Engineer: The target is the flagellar protein FliJ from Pseudomonadota: MGSGDQSRIRQTCGAAELLESRYDQQRLAYVKAKEAVERLEQGLTVLARSGDGAKGPEFQASGAAMAWRLWAEQRRETILSALANARAAEAQEKDKLRQAYSRMHAMKSIAEKLQDERKSVAARKLADEMGERIVAAAVCNQ

The starting design is a 90-residue minibinder: SMKEEVAKLLKKLRGMSPDEIVDEVSKEFNFSPSKTKILSSVVKKFLKSTGNSDEALVPILMVIRALKSEGGAEEVSDEEFVNILRNIFA

Structure prediction before any mutation:
Amino acid sequence: MGSGDQSRIRQTCGAAELLESRYDQQRLAYVKAKEAVERLEQGLTVLARSGDGAKGPEFQASGAAMAWRLWAEQRRETILSALANARAAEAQEKDKLRQAYSRMHAMKSIAEKLQDERKSVAARKLADEMGERIVAAAVCNQ
Amino acid sequence: SMKEEVAKLLKKLRGMSPDEIVDEVSKEFNFSPSKTKILSSVVKKFLKSTGNSDEALVPILMVIRALKSEGGAEEVSDEEFVNILRNIFA
């Protein structure tokens, strides 16, 4: 095996390690984006449930129901807008994660193929060397 | 009874300073010291943005009551509590 082949194997394995590190970083970024979506969804759920108590006659007569409805509708629209943006960001991070995985997987496959070829060449060389030693030993003992 | 609870508390809180409001709400809903500190920061910020309007008390009480009855503030982490309140009131 030539020195260029060994250098290529080292470069490929190093690249696979770098791509694995980038995949791990992207996985954390995706988790953070997913958590941001979940927090906004939870906020929207809490806001919706907050209105369950706005129906009583004393609450209605106090003017509190109208104040709540006006505020809640504006807040709901704001949260829905933020949620749309967070979901778009999550989808983008998911796509980046898929791409990072594909690059890592492809590079690992190449590295494994090159190492398998090196092992095959080394095994044949060892077998040839063992055969030469057997022949040499037989000649010497004659 | 939940609606009566809010209406009674709203009447009690009218005319109180922001510090008094936070203290009274914290006692009423029995929040932990750490969540009380978070609540104080969020409520004071929100009240200031509305000019300390009595109408601002309504969103505060309705959201806090719902958050407490949804499984209680004690079940969610302080980080989650902060994030939920900021998403609703910011």

Where does it sit?

Analyst: All the structures and binding outcomes here are predicted, not measured. Binder helix 4 lays Val58, Pro59, Met62 and Val63 against the target's Trp68, while its Glu70 forms a salt bridge with target Arg49. Helix 5 covers the target from Arg39 to Val46 and reaches Trp71 and Arg75.

Engineer: What does the swap E4V do?

Analyst: It is predicted to improve binding, and this variant becomes the incumbent. Neither glutamate nor valine at this helix 1 position keeps a steady contact with FliJ, so the contacts don't explain the gain.

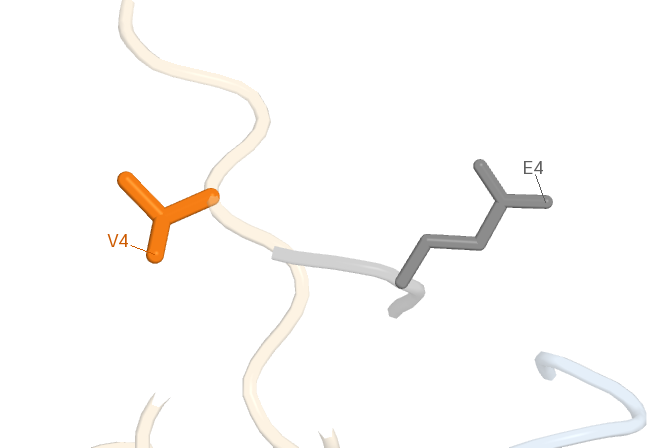
E4V, with the old side chain gray and the new one orange; target residues, blue when shown, are too distant to appear. These views use one predicted model apiece and draw its polar contacts as dashes; a bond that most other predictions lack is treated as absent in the text.

Engineer: And A66Q, in helix 4?

Analyst: Predicted affinity increases, so the swap stays. Alanine touches the target's Arg49 and Ser50. Glutamine keeps both and extends to Val46, so its longer reach probably helps.

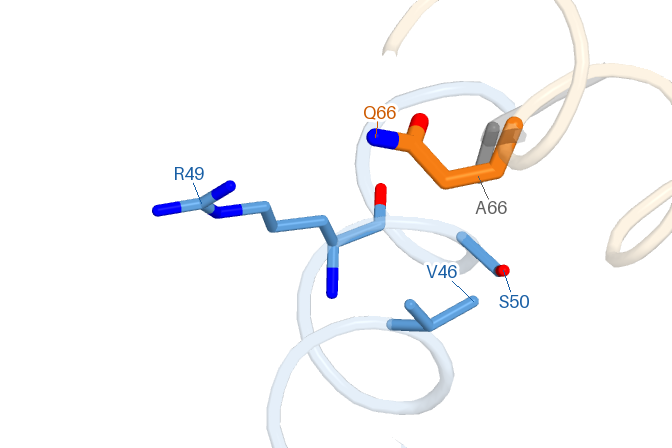
A66Q with target Val46, Arg49 and Ser50.

Engineer: What about P59V?

Analyst: It scores far below the incumbent. The helix 4 proline rests against the target's Trp68 and Trp71, and with valine the binder cannot be placed reliably. The compact ring may fit those aromatic faces in a way a branched side chain cannot.

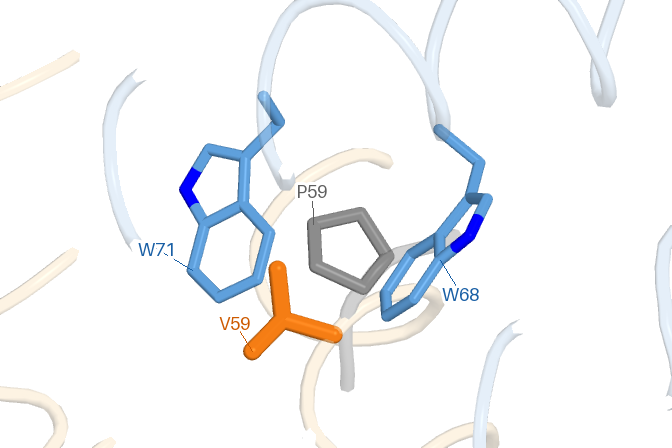
P59V overlaid beside target Trp68 and Trp71.

Engineer: How does L67F fare?

Analyst: Predicted binding is essentially unchanged, and leucine stays. Both side chains reach target Val46 from helix 4. Binder Arg65 gains hydrogen bonds to the backbone of target Ser50 and Asp52, perhaps offsetting the loss of the Glu70 salt bridge and of packing on target Gly53 and Leu47.

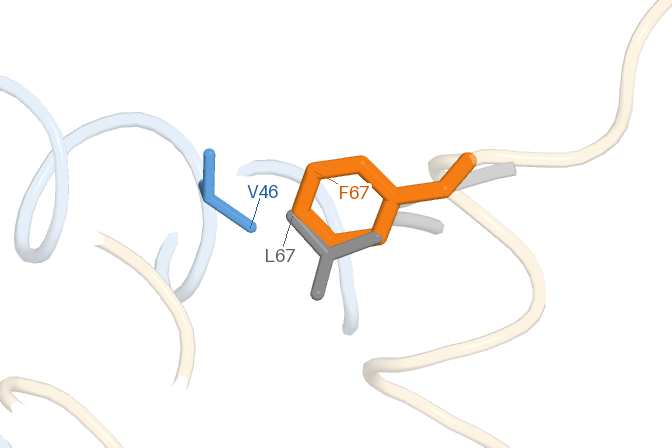
L67F with target Val46.

Engineer: What if K3E and N87I come together?

Analyst: The modelled interface improves, and both carry forward. In helix 1, Glu3 hydrogen-bonds to the backbone of target Gly56, where lysine had no steady partner. In helix 5, Ile87 gives up asparagine's hydrogen bond to the backbone of target Arg39 but packs against Arg39 and Ile79, retaining the Leu40 contact and a backbone hydrogen bond to Arg75. Isoleucine plausibly suits that greasy patch, though neither swap can be credited alone.

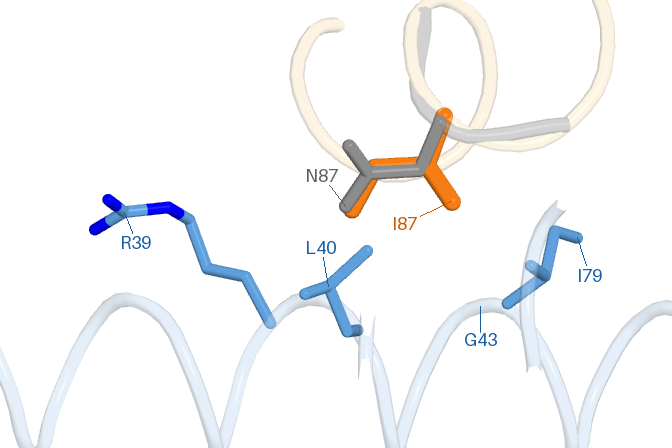
N87I with target Arg39, Leu40, Gly43 and Ile79.

Engineer: Then E3N?

Analyst: That variant is expected to be a much weaker binder. The hydrogen bond to target Gly56 disappears, asparagine finds no lasting replacement, and the binder docks differently. Lysine also lacked that bond, so its loss may not be the whole cause.

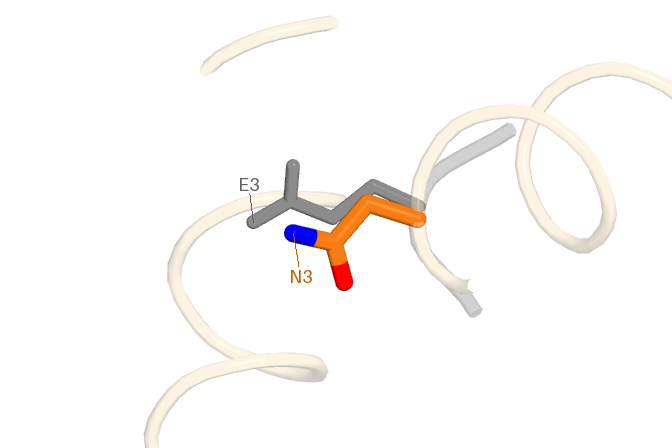
E3N in overlay, with no target residue near enough to draw.

Engineer: What happens with E70M?

Analyst: Predicted affinity decreases sharply. Glu70, on helix 4, lies against target Val46 and pairs with Arg49, whereas methionine yields no dependable docking. Losing the charge may matter, although L67F lost the salt bridge with no net cost.

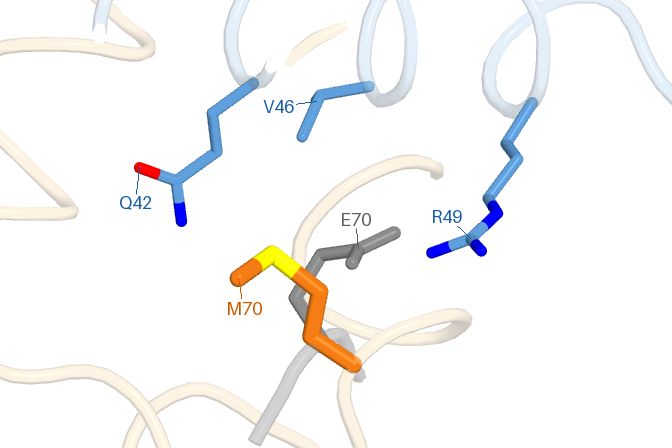
E70M overlaid beside target Gln42, Val46 and Arg49.

Engineer: And I84N, in helix 5?

Analyst: It scores level with the incumbent, which stands. Isoleucine touches the target's Gln42 and Val46. Asparagine keeps Gln42 and trades Val46 for a hydrogen bond to the Gly43 backbone, while binder Glu80 also settles against Gln42. These new contacts seem to compensate for the lost hydrophobic one.

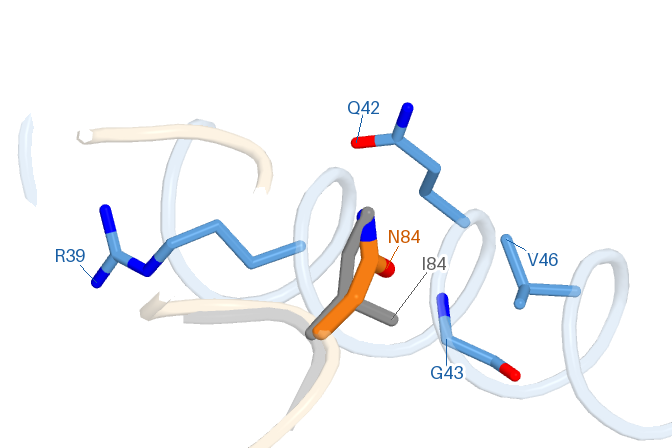
I84N with target Arg39, Gln42, Gly43 and Val46.

Engineer: What comes of V4Y?

Analyst: Predicted affinity holds steady, so valine remains. It has no regular target partner, and tyrosine only grazes the target's Glu58, probably too lightly to matter.

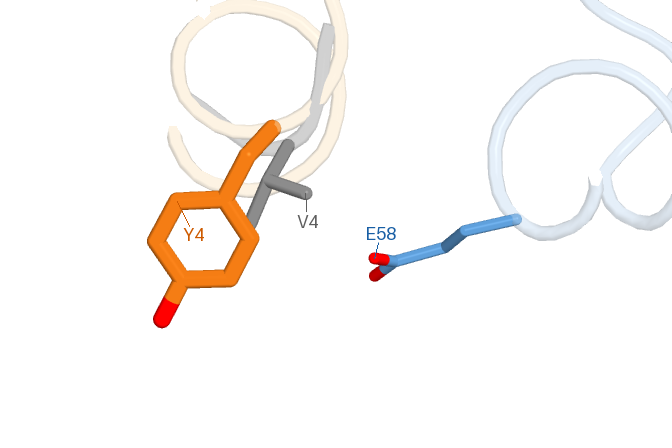
V4Y with target Glu58.

Engineer: How about V63H with I84Y?

Analyst: The pair is predicted to impair binding severely. In the incumbent, Val63 meets target Trp68 and Ile84 meets target Gln42 and Val46, but the variant has no trustworthy placement. A larger, polar histidine may fit poorly against the tryptophan, or tyrosine may crowd its neighbours; the effects can't be separated.

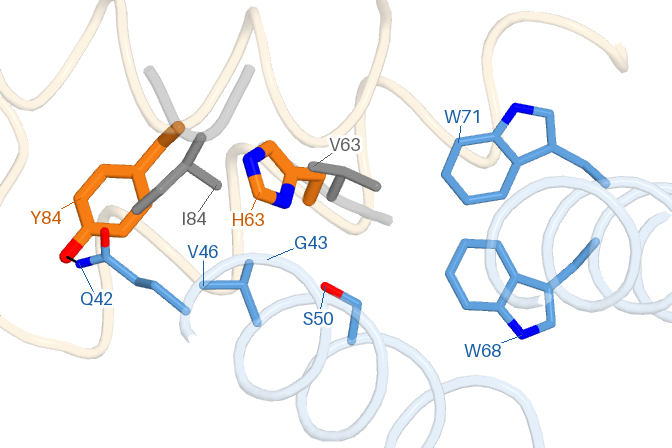
V63H and I84Y with target Gln42, Gly43, Val46, Ser50, Trp68 and Trp71.

Engineer: And A90V, at the binder's C-terminus?

Analyst: Modelled binding hardly moves, and alanine is retained. Either residue only brushes target Arg75. Binder Ile88 loses its contact with target Gly43, apparently at little cost.

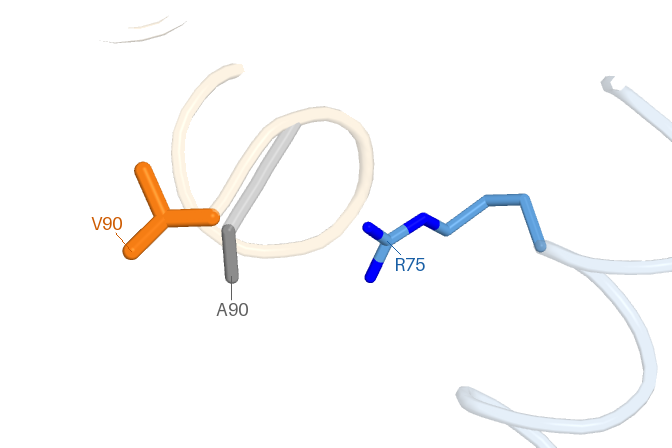
A90V with target Arg75.

Engineer: What do V6Y and R65F do together?

Analyst: The modelled interface deteriorates. Tyr6 in helix 1 presses against target Phe59, which valine only skimmed, but Phe65 in helix 4 loses arginine's hydrogen bond to the backbone of target Ser50 and finds no stable partner. Binder Met62 gains packing on Ser50, while Val63 comes away from target Trp68. The losses seem to outweigh the gains, with neither swap singled out.

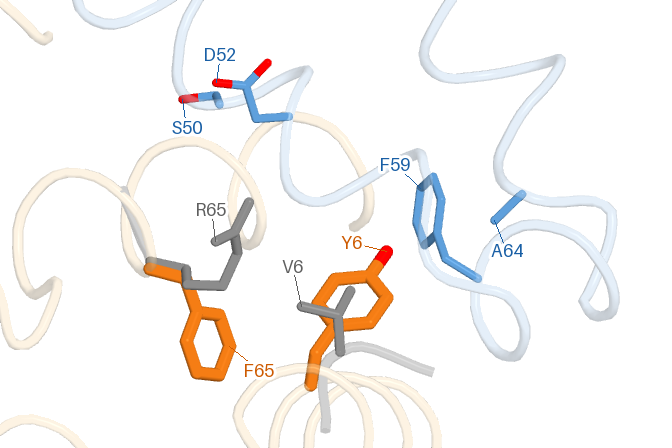
V6Y and R65F with target Ser50, Asp52, Phe59 and Ala64.

Engineer: And I87L with F89I, both in helix 5?

Analyst: This variant scores far below the incumbent. Leu87 still touches target Leu40 and Ile79 but loses Arg39 and the backbone hydrogen bond to Arg75. Ile89 meets target Trp71, as phenylalanine did, yet binder Phe46 leaves that tryptophan and Glu70 leaves target Val46. Both swaps preserve hydrophobicity, which suggests that shape matters at one or both positions.

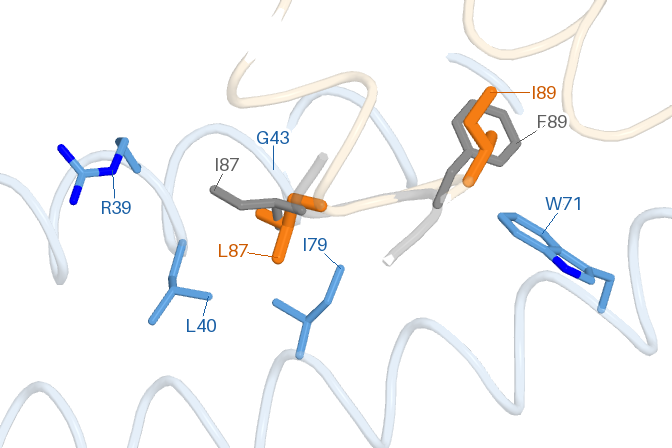
I87L and F89I with target Arg39, Leu40, Gly43, Trp71 and Ile79.

Engineer: What about E3F?

Analyst: It is expected to bind about as well as the incumbent, so glutamate stays. Phenylalanine replaces the hydrogen bond to target Gly56 with packing against Phe59, Ser62 and Ala64. Position 3 may be able to hold this region through either chemistry, while asparagine manages neither.

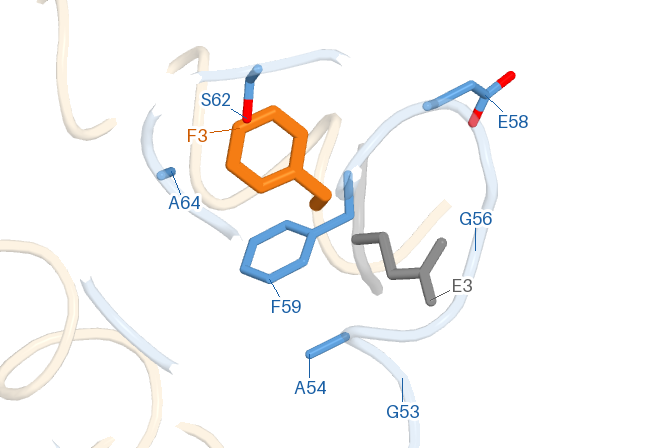
E3F with target residues including Gly56, Phe59, Ser62 and Ala64.

Engineer: How does V63E with E70D turn out?

Analyst: Predicted affinity decreases greatly, and no reliable complex emerges. Glutamate puts a charge where Val63 met target Trp68. Aspartate keeps Glu70's charge but shortens its reach toward target Val46 and Arg49. Either change could be responsible.

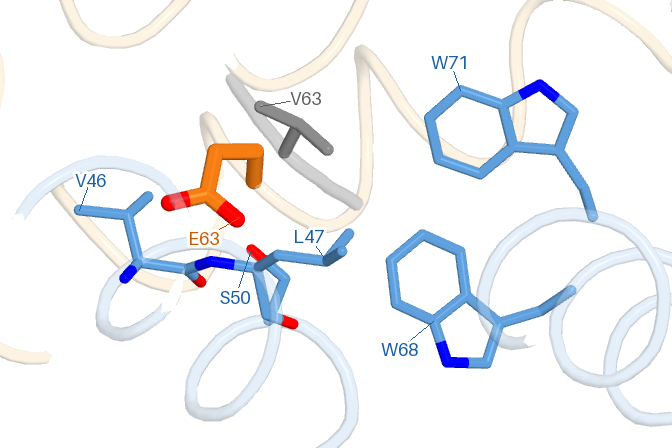
V63E overlaid beside target Val46, Leu47, Ser50, Trp68 and Trp71.

Engineer: And E80N?

Analyst: It makes no appreciable difference to predicted binding and is not kept. Both residues make only glancing contact with target Gln42 from helix 5, so the charge appears unimportant.

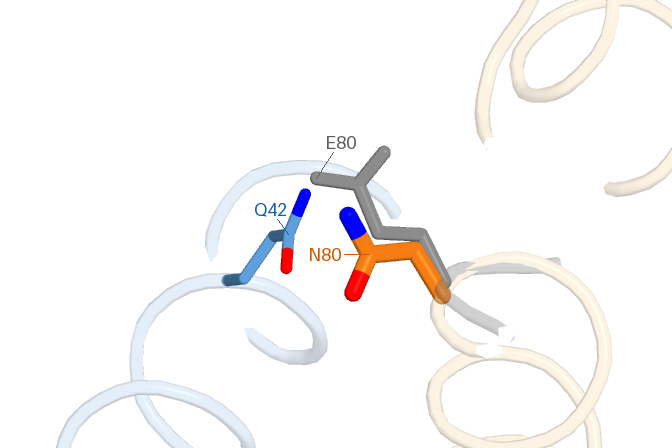
E80N with target Gln42.

Engineer: What does I87K do?

Analyst: It is predicted to impair binding heavily. Isoleucine's contacts with target Arg39, Leu40, Ile79 and Arg75 vanish as the binder shifts to another pose. A positive charge probably suits neither the hydrophobic patch nor the arginines beside it, where neutral asparagine was accommodated.

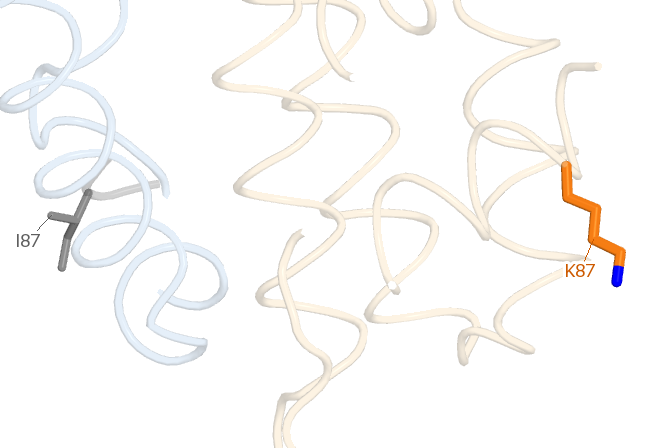
I87K in overlay, with no target residue near enough to draw.

Engineer: Which design comes out best overall?

Analyst: The incumbent carrying K3E, E4V, A66Q and N87I, which is expected to be a far stronger binder than the start and has a confidently modelled interface: SMEVEVAKLLKKLRGMSPDEIVDEVSKEFNFSPSKTKILSSVVKKFLKSTGNSDEALVPILMVIRQLKSEGGAEEVSDEEFVNILRIIFA

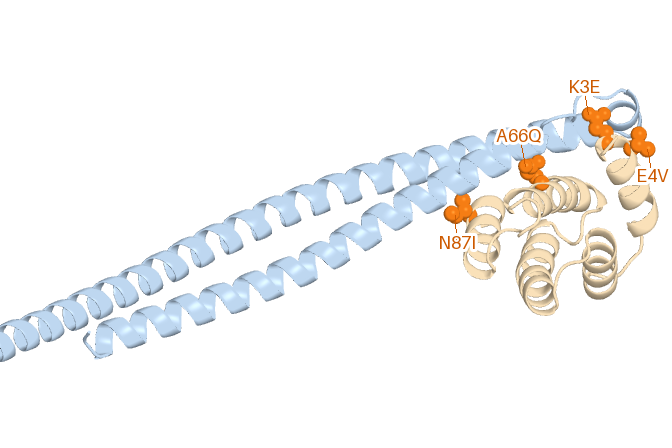
The final complex, with the target pale blue, the binder pale orange and the side chains changed by K3E, E4V, A66Q and N87I as orange spheres.

Engineer: So what does this target want from a binder?

Analyst: The predictions favor closely fitting nonpolar side chains around the target's Trp68 and Trp71, supplied by binder Phe46, Val58, Pro59, Met62, Val63, Ile88 and Phe89. Of these, only Pro59 is supported by a single swap. They also favor isoleucine at binder position 87 against target Leu40 and Ile79, glutamate at 70 facing target Arg49, and glutamine at 66, with Arg65 bonding to the target backbone nearby.

At the edge, binder position 3 does well with a side chain that engages the target, either glutamate or phenylalanine. Valine or tyrosine serves at 4, and positions 67, 80, 84 and 90 each tolerate the single swap tried.

The predictions argue against valine at 59, methionine at 70, asparagine at 3 and lysine at 87. Less certainly, since the swaps came in pairs, they disfavor polar residues at 63, removing Arg65, and reshaping the hydrophobic side chains at 87 and 89.